# Editing a nanobody against a PqqD family chaperone

The target was a PqqD family peptide modification chaperone from an Actinomycetes bacterium.

Target sequence: MVIWSRAGNVLWRSVPGYLVLATDGGTPSEVFGSGSEVWELLQHPVETEALVTALAEAYSTTVELVRPAVERLLEQLLAGGYVEQTG

Starting nanobody, numbered sequentially along the chain: QVQLVESGGGLVQAGGSLRLSCTASGYTFPFNLMAWYRQAPGKERELVAAINIDGYTLYADSVKGRFTISRDNTKNTVSLQMDSLKPEDTAVYYCNAVLYDRFGFPVEYFWGQGTQVTVSS

All structures and binding effects here were computed rather than measured.

## Y56H and R102K

Our first mutant, Y56H with R102K, was predicted to bind about as tightly as the starting design, which remained the baseline. In CDR2, histidine lay against the target's V15 and P16 just as tyrosine had. In CDR3, lysine only grazed the target's Y59, like the arginine before it.

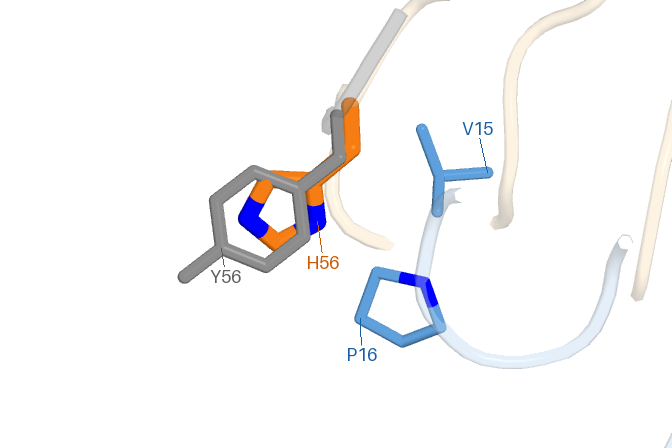
Y56H beside target V15 and P16, with the old side chain gray, the new one orange and target residues blue. The close-ups each come from a single predicted structure, whose polar contacts are dashed; the text goes by what most predictions agree on, which may be fewer bonds.

## N52D, Y100Q and G104T

Together, N52D, Y100Q and G104T were expected to hurt badly. The mutant could not be placed reliably on the target. All three original residues had made hydrogen bonds to the target's backbone: N52 to P16, Y100 to G17 and G104 to S34. With all changed at once, we could not assign blame.

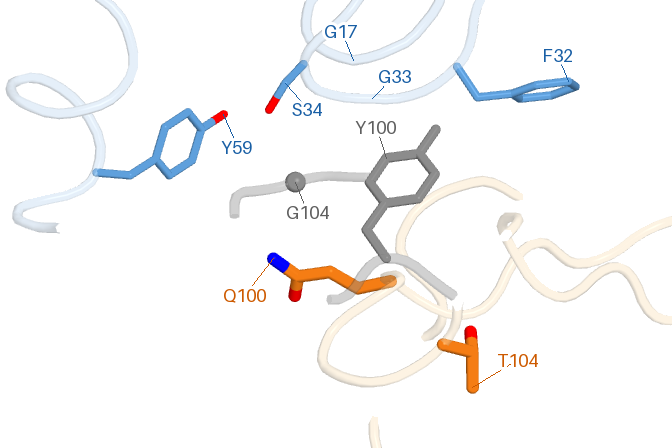
G104T and Y100Q laid onto the earlier pose, near target G17, F32, G33 and S34.

## F103L

F103L left predicted affinity essentially unchanged and was not kept. This CDR3 residue still hydrogen-bonded to the target's S34 through its backbone and still touched T61. Leucine lost the ring's contact with the target's L65, apparently at little cost.

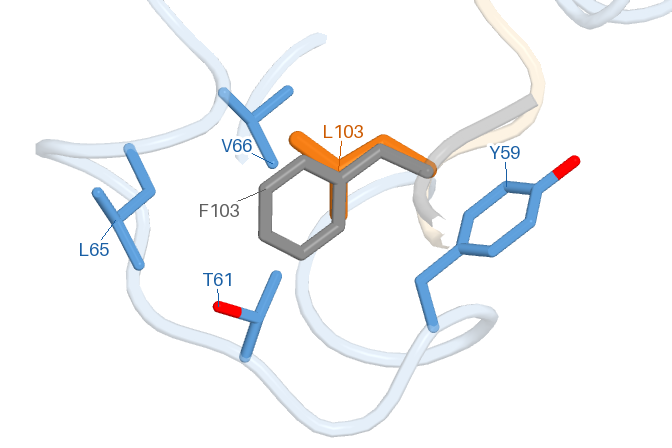
F103L near target Y59, T61, L65 and V66.

## G104I

G104I underperformed in silico, and its pose was uncertain. Glycine had made a backbone-to-backbone hydrogen bond with the target's S34. A branched side chain may have crowded that close approach or restricted the bend of CDR3.

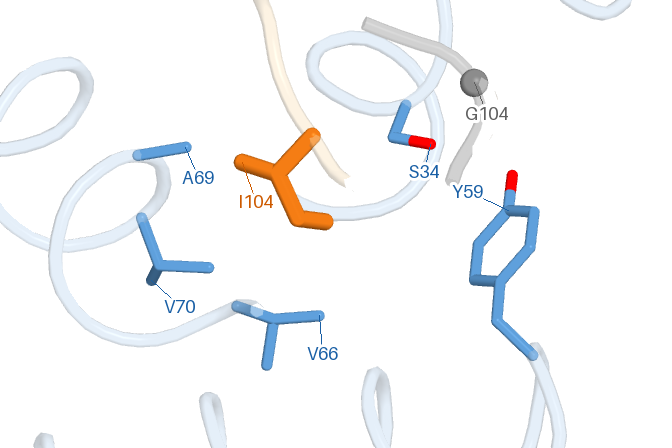
G104I laid onto the earlier pose, near target S34, Y59, V66 and A69.

## Y100M

Y100M was expected to reduce affinity sharply. No dependable pose emerged. The CDR3 tyrosine had covered the target's G17, F32 and G33 while hydrogen-bonding to the G17 backbone. Glycines leave backbone exposed, which suits a flat ring with a polar tip, and methionine offers neither feature.

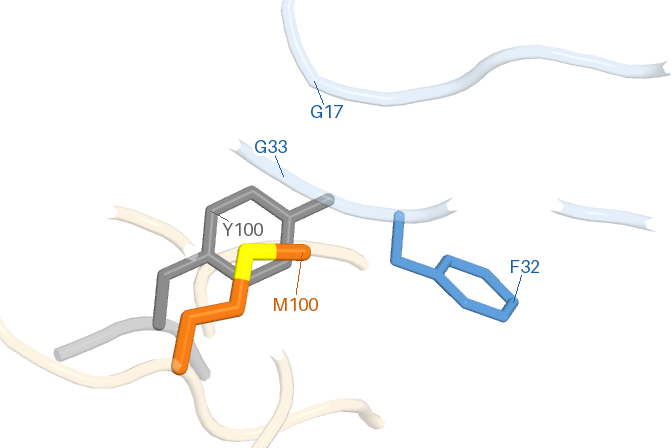
Y100M with target G17, F32 and G33.

## Y56D, R102P and F105L

The combination of Y56D, R102P and F105L was predicted to bind more tightly and became the baseline. Aspartate kept the contacts with the target's V15 and P16, and proline still only brushed its Y59. L105 retained target A69 but gave up S34, while binder F103 lost target L65. The contacts did not explain the gain. Proline may have stiffened CDR3, but no edit was isolated.

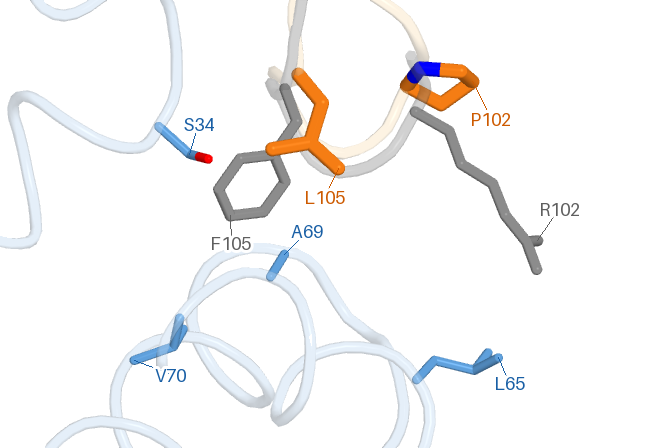
F105L and R102P near target S34, L65, A69 and V70.

## Y109V

Y109V was computed to be strongly unfavorable. The CDR3 tyrosine had rested against the target's F32, and with valine the binding mode became uncertain. Valine was probably too short to supply a useful contact from here.

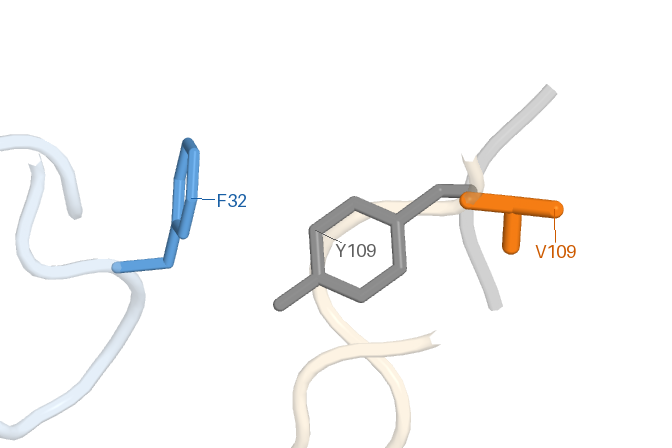
Y109V beside target F32.

## L58V and P102F

Pairing L58V with P102F was predicted to weaken binding greatly, leaving no reliable pose. In CDR2, L58 had spanned the target's R13, S14 and Y18, a reach valine may lack. P102 had hardly met the target, but replacing it could have reshaped CDR3. Either edit might have been responsible.

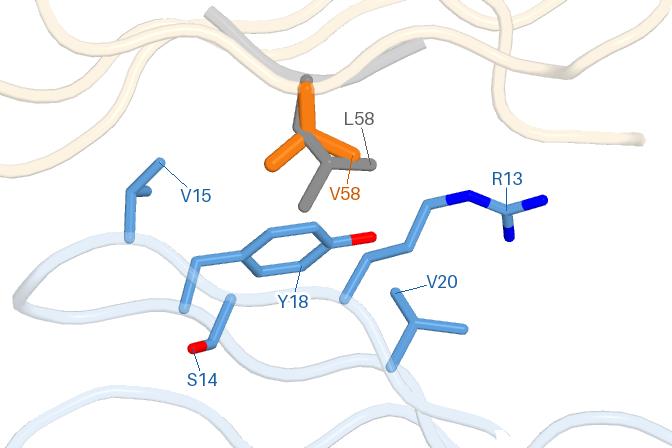
L58V near target R13, S14, V15 and Y18.

## T57F and G104H

T57F with G104H was expected to hurt. Position 57 in CDR2 only skimmed the target's V15, before and after. H104 made no stable contact, and the hydrogen bonding to target S34 shifted from binder residues 103 and 104 to P102, which also settled against target Y59. Binder Y37 and Y100 lost some contact too. As with isoleucine, a side chain at 104 seemed disruptive, though T57F may have contributed.

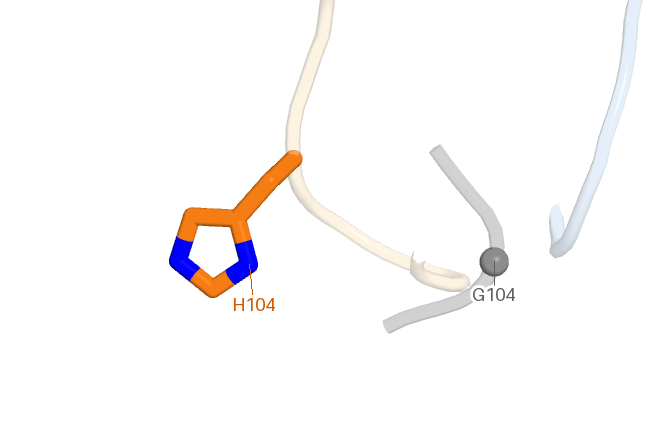
G104H, with the old binder laid onto the new pose and no target residue close enough to draw.

## F103L on the updated baseline

Tried in this new setting, F103L was expected to enhance affinity, and we carried it forward. Both side chains touched the target's T61, and the backbone bond to S34 persisted, so the contacts offered no explanation. Notice, though, that F103 had already lost target L65, perhaps leaving leucine nothing to sacrifice. An edit's value can depend on its neighbors.

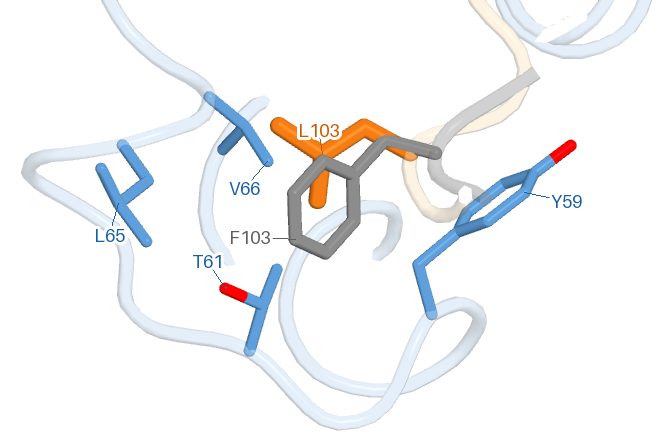
F103L among target Y59, T61, L65 and V66.

## P106D and Y109R

The mutant carrying P106D and Y109R outperformed the baseline in silico and replaced it. Both original CDR3 residues had leaned on the target's F32. D106 made no lasting contact, whereas R109 formed a salt bridge with target E30. Unlike valine, arginine had the length and charge to find another partner.

The loop also shifted. P102 gained a backbone bond to target S34 and contact with target Y59, L103 exchanged T61 for V66, and G104 released S34. Y100 lost a hydrogen bond to target G33. The salt bridge was a plausible benefit, but we could not separate the two edits.

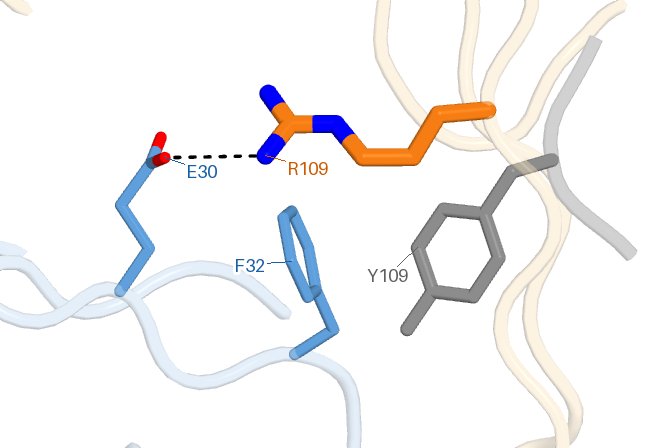
Y109R with target E30 and F32.

## Y59E, V98P and V107T

Y59E, V98P and V107T were computed to be highly unfavorable as a set. The complex had no trustworthy pose. The binder's Y59 had bonded to target R13 through its backbone, while V98 and V107 in CDR3 both touched target F32. Proline may have distorted the loop's base, and threonine may have made that hydrophobic patch too polar.

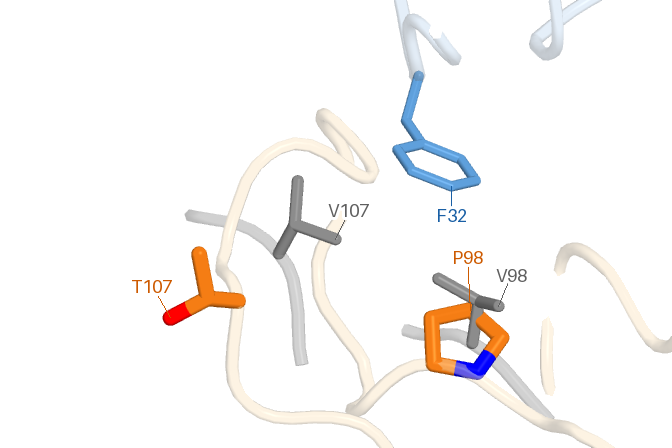
V98P and V107T laid onto the earlier pose, beside target F32.

## N52K and R109Y

With N52K and R109Y, the nanobody was predicted to bind far more weakly. Its placement was uncertain. N52 had touched the target's V15 and hydrogen-bonded to the P16 backbone, a short-range arrangement lysine probably could not copy. Restoring tyrosine at 109 also removed the charge that paired with target E30.

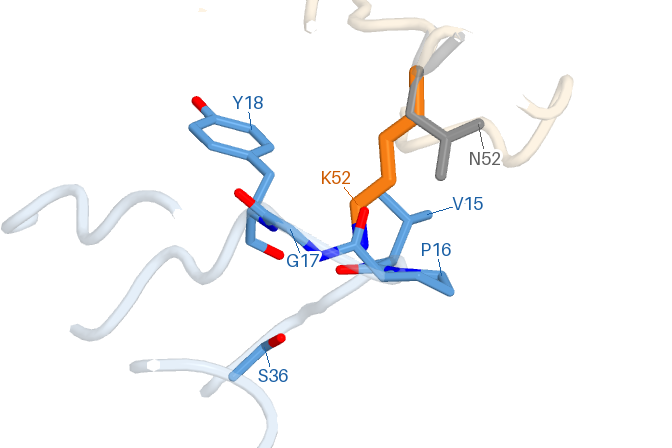
N52K laid onto the earlier pose, near target V15, P16, G17 and Y18.

## T57M and Y59D

T57M and Y59D were computed to be roughly neutral together, so the baseline stood. M57 remained at the fringe of target V15, and D59 kept the bond to target R13. Because that bond used the binder's backbone, the side chain could plausibly vary. This cast suspicion on the two valine edits that had accompanied Y59E.

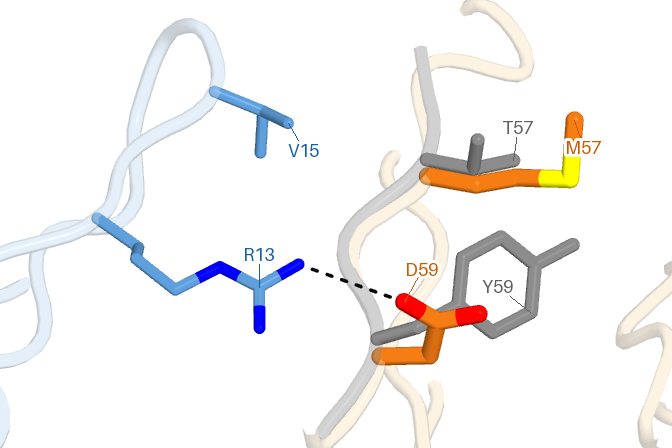
Y59D and T57M with target R13 and V15.

## L33W

L33W was expected to hurt severely. Leucine in CDR1 had sat against the target's Y18, and tryptophan yielded no convincing pose. The larger ring probably did not fit there.

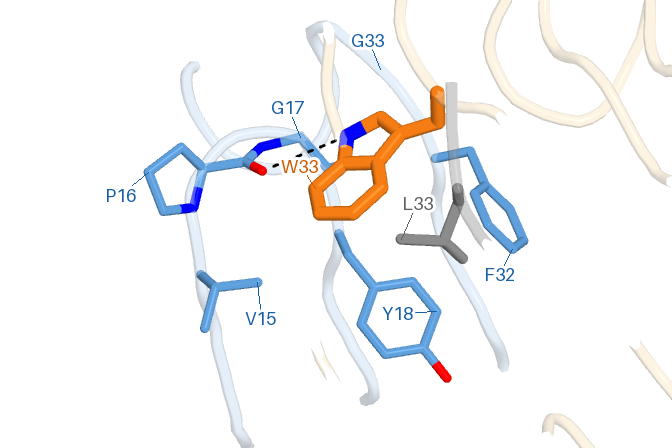
L33W near target G17, Y18, F32 and G33.

## L33P, V98L and Y100G

L33P, V98L and Y100G together underperformed by a wide margin in silico, with no reliable placement. These edits altered the contacts with target Y18, F32 and the G17 backbone all at once. Given the Y100M result, removing the tyrosine ring might have been enough.

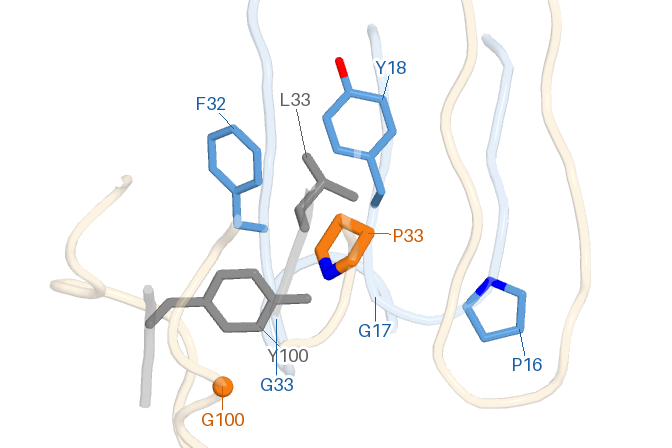
Y100G and L33P near target G17, Y18, F32 and G33.

## N52F

On its own, N52F was expected to reduce affinity greatly. The pose again became uncertain. Phenylalanine is bulkier than asparagine and cannot donate a side-chain hydrogen bond to the target's P16 backbone. Either difference could have mattered.

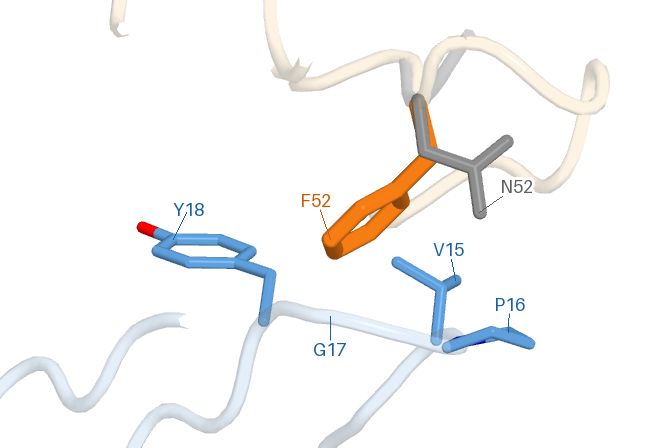
N52F laid onto the earlier pose, near target V15, P16, G17 and Y18.

## F29G, N52T and L103D

F29G, N52T and L103D were predicted to weaken binding substantially. Position 29 in CDR1 had no stable target contact either way. T52 still touched target V15 but lost the P16 hydrogen bond. D103 gave up leucine's bond to target S34 and its hydrophobic contacts with V66 and A69, a surface poorly suited to a charge. Binder G104 took over S34 from P102, and L105 reached V66, evidently without making up the loss. The individual costs remained unresolved.

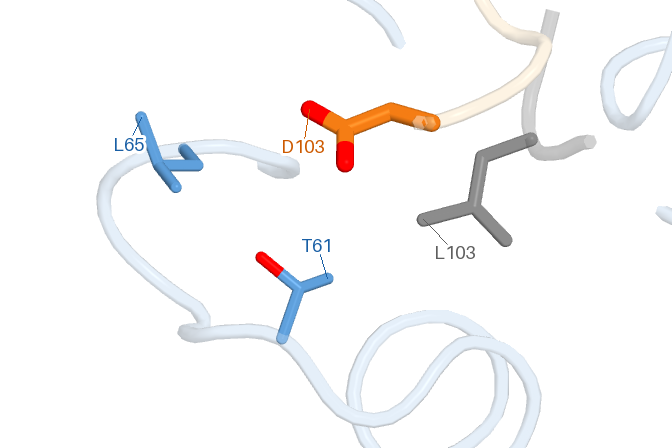
L103D near target T61 and L65, with the old binder laid onto the new pose.

## The resulting design

The best design carried Y56D, R102P, F103L, F105L, P106D and Y109R. It was predicted to bind far more tightly than the start, with a confidently modelled interface.

Final sequence: QVQLVESGGGLVQAGGSLRLSCTASGYTFPFNLMAWYRQAPGKERELVAAINIDGDTLYADSVKGRFTISRDNTKNTVSLQMDSLKPEDTAVYYCNAVLYDPLGLDVERFWGQGTQVTVSS

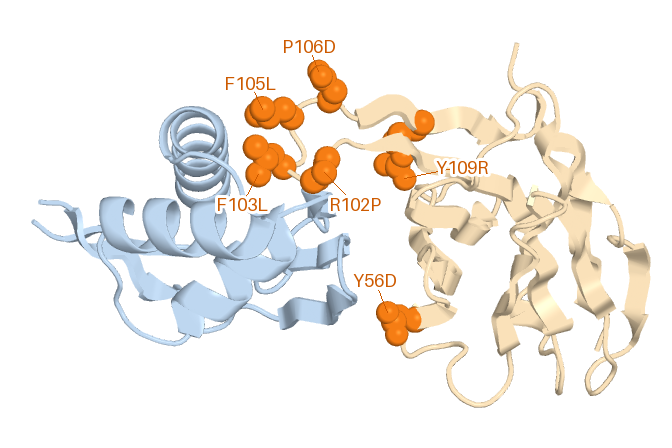
The final complex, with the target pale blue, the binder pale orange and side chains differing from the start as orange spheres.

## What this target wants

So what did the predictions favor? At the target's P16–G17 loop, they favored the binder's N52 and Y100: a compact hydrogen-bond donor and a flat ring with a polar tip. Every mutant that replaced either was predicted to bind far more weakly.

Around target Y18, the preferred design kept L33, L47, A50 and L58. Against target F32, it placed V98, Y100 and V107. Its charged partners were D61 for target R13 and R109 for target E30, which also hydrogen-bonded to binder Y37.

On the helical side, the predictions favored leucines at binder positions 103 and 105 against target V66 and A69, with the backbone of P102 and L103 holding S34. Binder positions 56, 57 and 59 appeared more forgiving.

The predictions argued against extra bulk at 33 or 52, a side chain at 104 and a short residue such as valine at 109. Less certainly, since these edits came with others, they disfavored shortening L58, disturbing the two valines or putting a charge at 103.